User: Which surface of RlmH, a 23S rRNA methyltransferase from Eubacteriales, does this 75-residue minibinder cover?

Target: MNYTIYIKEKNLATNIKAAVHEYIKRLSPFCKATVCCAGKKKVAFASSDINILITPDQTGKHTISSEAFARMISDYALGGYSKISYFIGFSPDDLPILSDQTFFVSSMTLSNEICLIAFTEQLYRAYTINNNITYHK

Starting binder: GNFAIDSPDDLIALARRILDLIKDKAKKKSEKSQRRFRKEIDELEKELEGVDDEPDKQKAAEKLIVNLDYLYKRI

Reply: It covers the target's helical face from Glu113 to Arg125, the loop leading into it, and patches around Asn15, Ser66 and Lys137. It uses its N-terminal loop and its first and third helices. All structures and binding changes here are computed, and none is confirmed by measurement. Each variant is compared with the reference, the best design so far.

User: Binder Leu14 rests against target Ala118, while binder Tyr72 touches target Ile114 and hydrogen-bonds to Glu113. Does L14T with Y72K leave binding unchanged?

Reply: No, predicted binding falls sharply, and no reliable bound arrangement emerges. Both replacements remove hydrophobic surface, a plausible cause, but their effects cannot be separated.

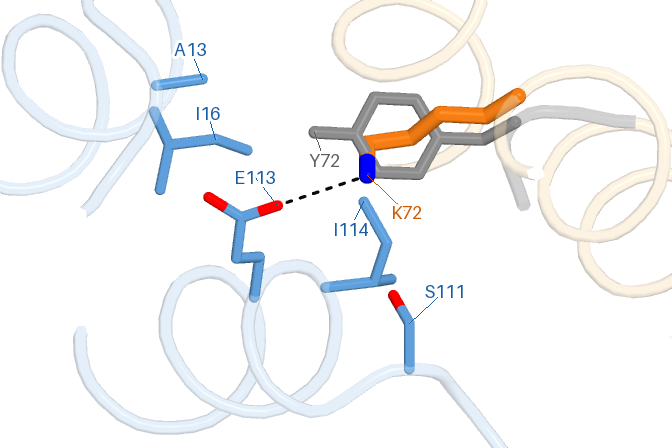
Y72K near target Glu113 and Ile114, with the old side chain gray, the new one orange and target residues blue. Each close-up shows one of several predicted models, with close polar atoms joined by dashes; the description keeps to bonds found in a majority of the models.

User: Binder Asp10 bonds with target Gln122 and Arg125, close to the like-charged Glu121. Binder Asp69 touches target Leu110 and hydrogen-bonds to Ser111. True or false: with D10Y and D69M, the binder no longer binds as well as the reference.

Reply: True, it is predicted to bind less well. The binder shifts, with Tyr10 meeting target Ala118, Glu121 and Gln122, and Met69 moving to target Asn15, Ile16 and Ile117. Losing the Arg125 salt bridge, the Ser111 bonds or both may explain it.

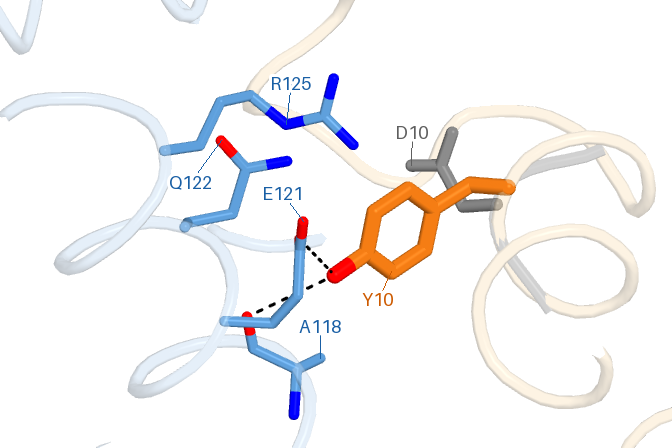
D10Y near target Ala118, Glu121, Gln122 and Arg125, with the old binder laid onto the new pose.

User: Binder Asn2 and Asp24 only graze target Phe104 and Asn15, respectively. Is N2L with D24Q expected to enhance or reduce affinity?

Reply: Neither is expected. Leu2 makes a backbone hydrogen bond with target Ser107, and Gln24 leans on target Asn15. Contacts elsewhere come and go, perhaps cancelling out, and the starting design remains the reference.

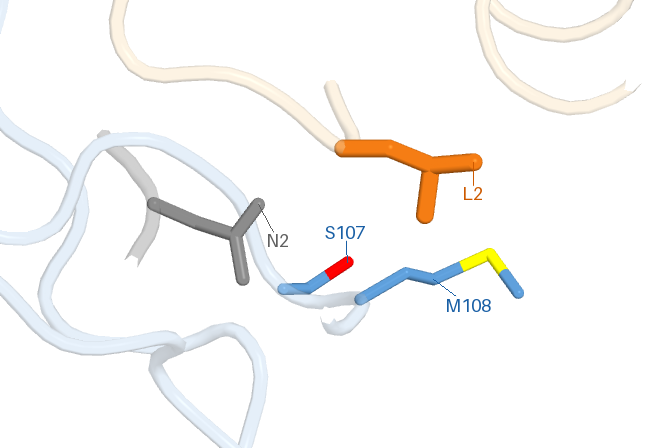
N2L near target Ser107 and Met108, with the old binder laid onto the new pose.

User: Binder Tyr72, in the third helix, contacts target Glu113 and Ile114. What is the expected affinity change for Y72W alone?

Reply: A predicted increase, making this variant the reference. Trp72 keeps both contacts and also reaches target Ala13 and Ile16. Its larger ring probably covers more of this hydrophobic patch while still donating a hydrogen bond to Glu113. Binder Arg17 also gains a salt bridge with target Glu121.

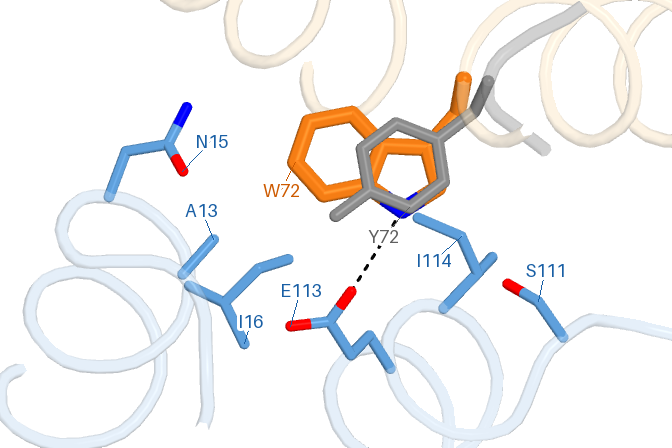
Y72W among target Ala13, Ile16, Glu113 and Ile114.

User: In this reference, binder Asn2 hydrogen-bonds to the backbone of target His62 and Ile64 and touches Thr63, Phe103 and Phe104. True or false: N2T makes the binder weaker.

Reply: False; predicted binding barely shifts. Thr2 keeps only the contacts with target His62 and Phe104, so those hydrogen bonds at the tip of the chain seem to be worth little.

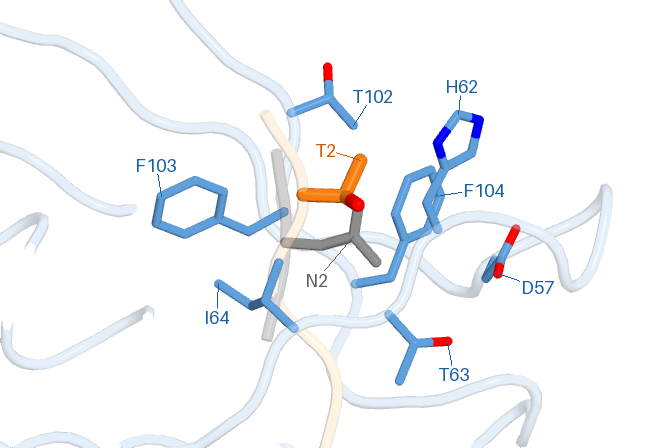
N2T beside target His62, Ile64 and Phe104.

User: Binder Leu14, in the first helix, sits against target Ala118. Report the expected outcome of L14A relative to the reference.

Reply: Likely much impaired. Ala14 makes no lasting target contact, and binder Arg17 loses a hydrogen bond to target Tyr23. Two facing alanines probably leave a gap that leucine fills.

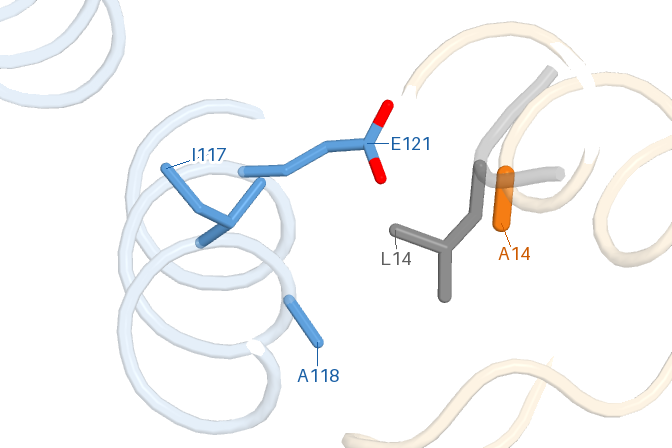
L14A opposite target Ile117, Ala118 and Glu121.

User: Binder Leu21 lies against target Asn15 and bonds to it through its own backbone. Does L21Q leave binding unchanged?

Reply: No, predicted binding goes down. Gln21 keeps the backbone bond and adds another hydrogen bond to Asn15. That apparently cannot replace leucine's nonpolar packing, perhaps because an amide must shed water to enter the interface.

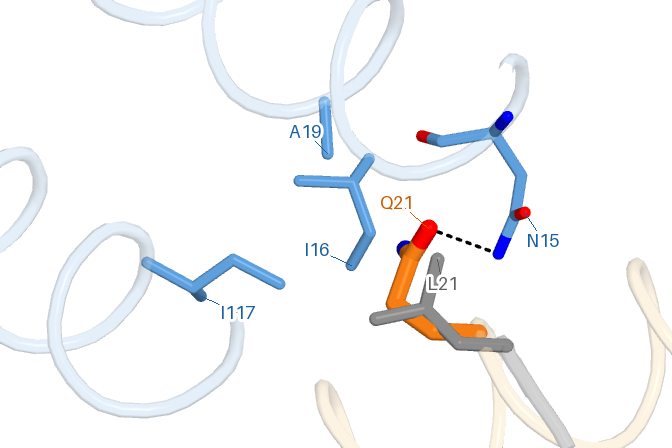
L21Q near target Asn15 and Ile16.

User: Binder Asn2 bonds to target His62 and Ile64, and binder Asp10 now forms salt bridges with target Arg125 and Lys137. True or false: with N2D and D10H, binding falls below that of the reference.

Reply: False; it is predicted to bind about as well. Asp2 keeps the backbone bond to target Ile64 but approaches the like-charged Asp57. His10 hydrogen-bonds to target Arg125, which may partly compensate for the lost salt bridges.

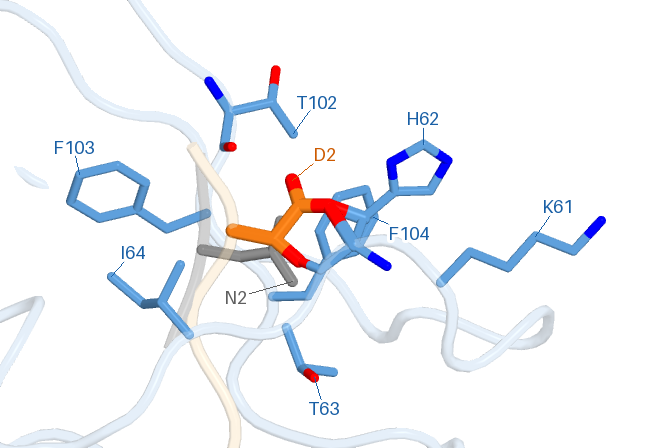
N2D near target His62, Thr63, Ile64 and Phe104.

User: Binder Ala4 touches target Thr63 and shares a backbone bond with Ile64, while binder Leu14 meets target Ala118. Is A4I with L14Y expected to enhance or reduce affinity?

Reply: It is expected to reduce it. Ile4 gives up those contacts for target Ser66 and Gln122. Tyr14 touches target Ala118 and Ile114 and bonds to the Ile114 backbone. The rearranged loop or a hydroxyl in a nonpolar spot could be responsible.

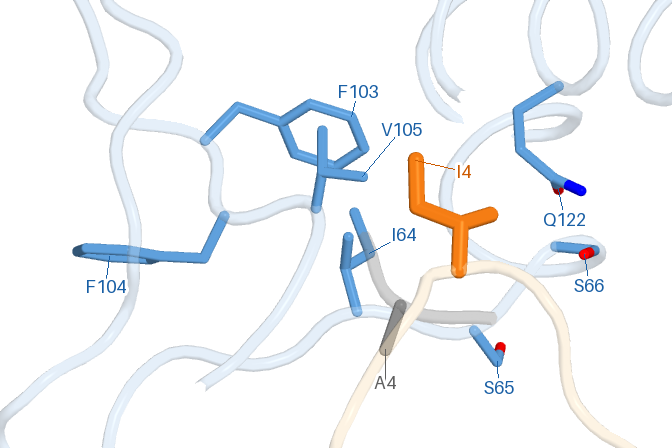
A4I near target Ile64, Ser66 and Gln122.

User: Binder Asp10 pairs with target Arg125 and Lys137, whereas binder Ala26 has no stable target contact. What affinity change is expected for D10E with A26H?

Reply: A predicted increase, and both replacements join Trp72 in the reference. Glu10 loses target Lys137 but keeps the Arg125 salt bridge and adds hydrogen bonds to Ser66 and Gln122. His26 makes no lasting contact. Glutamate's longer reach is a plausible explanation, though neither replacement is tested alone.

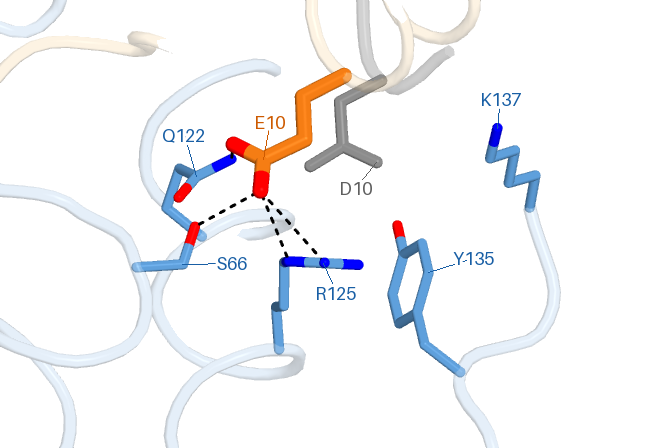
D10E among target Ser66, Gln122, Arg125 and Lys137.

User: Binder Phe3 now nestles among target Ile64, Phe69, Phe104, Val105 and Gln122. Binder Asp69 bonds to target Ser111 and touches Leu110 and Ile114. True or false: F3K with D69E weakens the binder.

Reply: True, it is predicted to become much weaker. Lys3 touches only target Thr63, and the neighboring loop loses contacts, while Glu69 preserves the aspartate's interactions. Emptying the hydrophobic pocket is a likely cause, but Glu69 cannot be excluded.

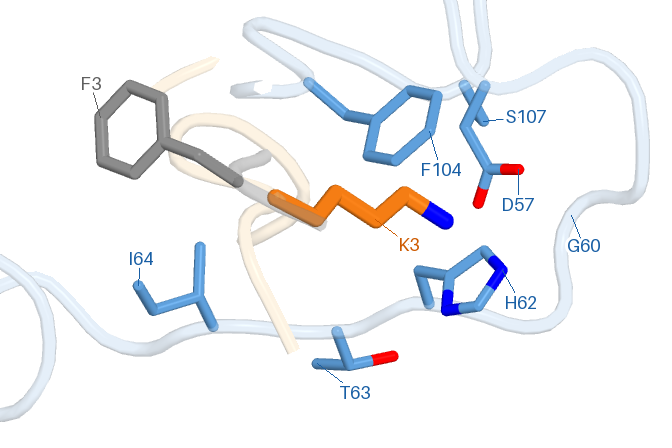
F3K near target Thr63, Ile64 and Phe104.

User: Again at binder Leu14, facing target Ala118, report the expected outcome of L14F.

Reply: Likely comparable to the reference, which keeps leucine. Phe14 contacts both target Ala118 and Ile114, while the binder's N-terminal loop loses some backbone bonds. Set beside the alanine result, this suggests that the position needs nonpolar bulk more than one exact shape.

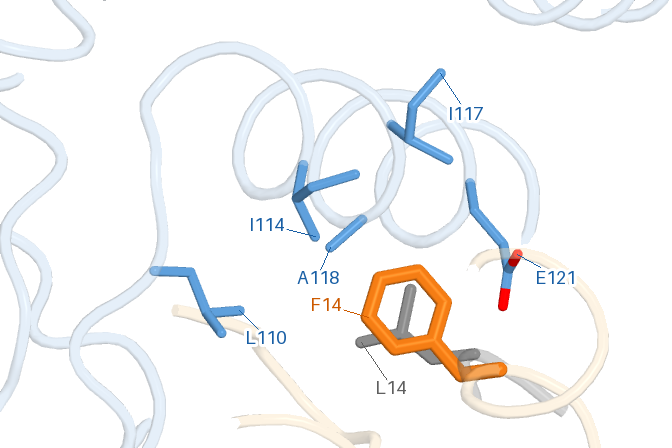
L14F near target Ile114 and Ala118.

User: Binder Ile5 touches target Gln122, and binder Asp69 bonds to both the side chain and backbone of target Ser111. Does I5F with D69E leave binding unchanged?

Reply: No, predicted binding drops steeply. Phe5 moves to target Val105, Ser106 and Ala118, Glu69 retains only the backbone bond to target Ser111, and binder Glu10 loses its bond to target Gln122. The ring may disturb the loop, or glutamate may be too long. Both D69E variants fare badly, but each carries a second replacement.

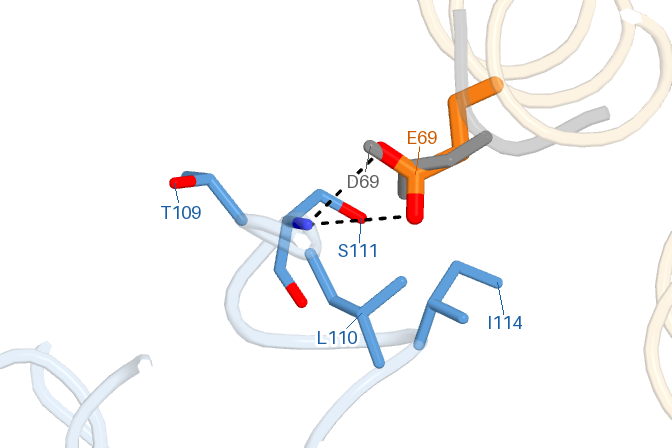
D69E beside target Leu110, Ser111 and Ile114.

User: Binder Ala13 touches target Lys137. True or false: with A13L, the binder no longer matches the reference.

Reply: False; predicted binding is about the same. Leu13 still meets only target Lys137. That flexible, C-terminal residue probably makes room for the extra bulk without burying much of it.

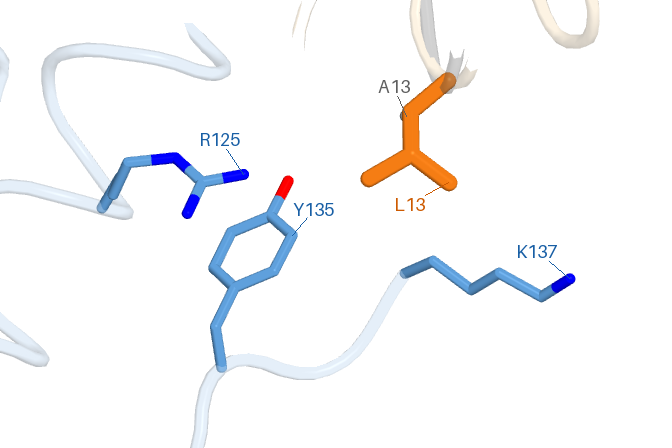
A13L near target Arg125, Tyr135 and Lys137.

User: Binder Trp72 covers target Ala13, Ile16 and Ile114 and bonds to Glu113. Is W72Y expected to enhance or reduce affinity?

Reply: It is expected to reduce it greatly. Tyr72 still touches target Ile16 and Ile114, but loses Ala13 and bonds to Asn15 instead of Glu113. Binder Asp24 loses its own bond to that asparagine. As in the earlier comparison, the smaller ring seems to fill the patch less well.

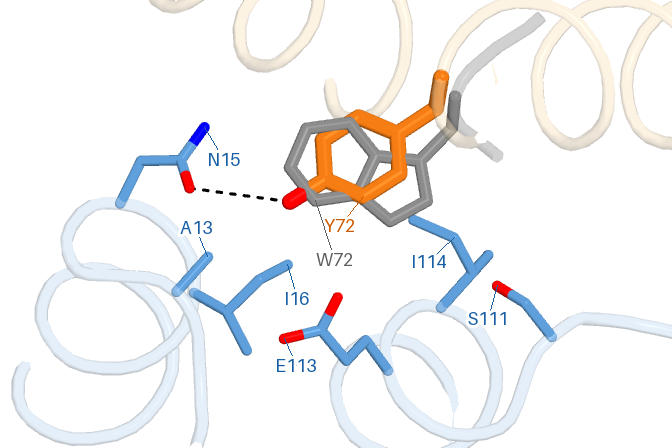
W72Y among target Ala13, Asn15, Ile16, Glu113 and Ile114.

User: Binder Arg17 hydrogen-bonds to target Tyr23, lies along Ile117 and forms a salt bridge with Glu121. What affinity change is expected for R17K?

Reply: None to speak of is predicted, although Lys17 only brushes target Tyr23 and Ile117 and lacks the salt bridge. The contacts do not explain this tolerance.

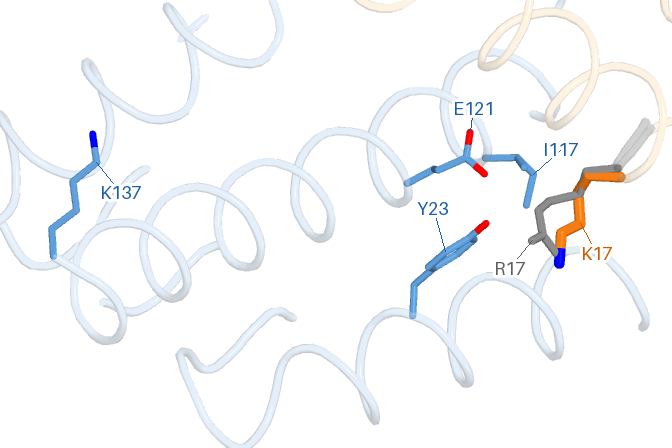
R17K near target Tyr23, Ile117 and Glu121.

User: Binder Asp24 hydrogen-bonds to target Asn15. True or false: D24S makes the binder weaker.

Reply: False; predicted binding hardly moves. Ser24 makes only glancing contact with Asn15. The lost bond lies at the rim of the interface, where water can probably substitute for it.

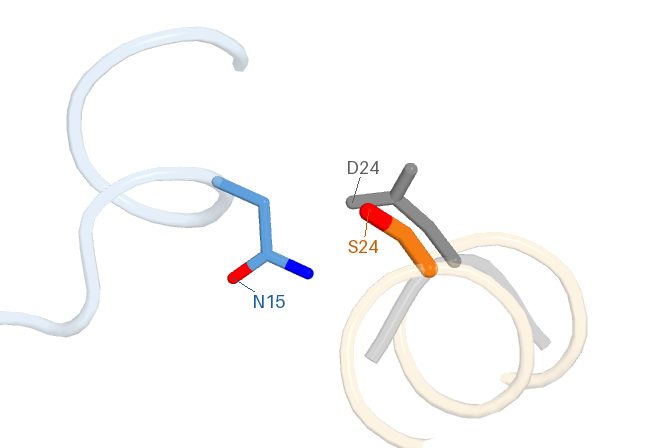
D24S beside target Asn15.

User: Returning to binder Trp72, with its contacts to target Ala13, Ile16, Glu113 and Ile114, report the expected outcome of W72H.

Reply: Likely far below the reference. His72 touches target Ile16 and bonds to Asn15, but loses the other three partners. A small, polar ring probably cannot span this patch.

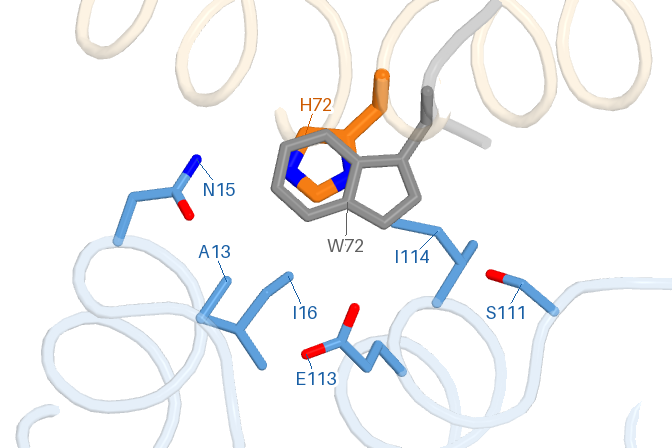
W72H among target Ala13, Asn15, Ile16, Glu113 and Ile114.

User: Which design comes out best overall?

Reply: The one carrying D10E, A26H and Y72W. It is predicted to bind far better than the start, with a confidently modelled interface.

Final binder: GNFAIDSPDELIALARRILDLIKDKHKKKSEKSQRRFRKEIDELEKELEGVDDEPDKQKAAEKLIVNLDYLWKRI

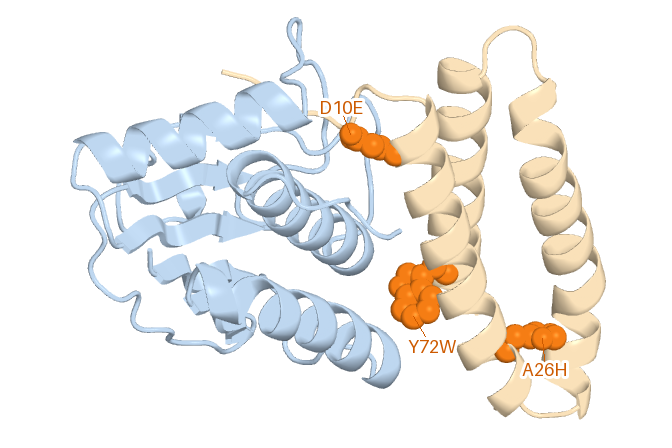
The final complex, with the target pale blue, the binder pale orange and side chains that differ from the start as orange spheres.

User: What does this target want from a binder?

Reply: The predictions chiefly favor well-fitted hydrophobic side chains. They favor tryptophan at binder position 72, spanning target Ala13, Ile16 and Ile114 while bonding to Glu113. They also favor leucine or phenylalanine at 14, against target Ala118, and leucine at 21, beside target Asn15 and Ile16.

With less certainty, because the evidence comes from paired replacements, they favor binder Phe3 in the pocket around target Phe104, Glu10 reaching target Ser66, Gln122 and Arg125, and Asp69 at target Ser111. Binder positions 2, 13, 17 and 24 tolerate the replacements tried.

The predictions argue against smaller rings at 72, alanine at 14 and glutamine at 21, and more tentatively against bulkier residues at 4 and 5 or longer ones at 69. In these models, a new hydrogen bond seldom makes up for lost hydrophobic packing.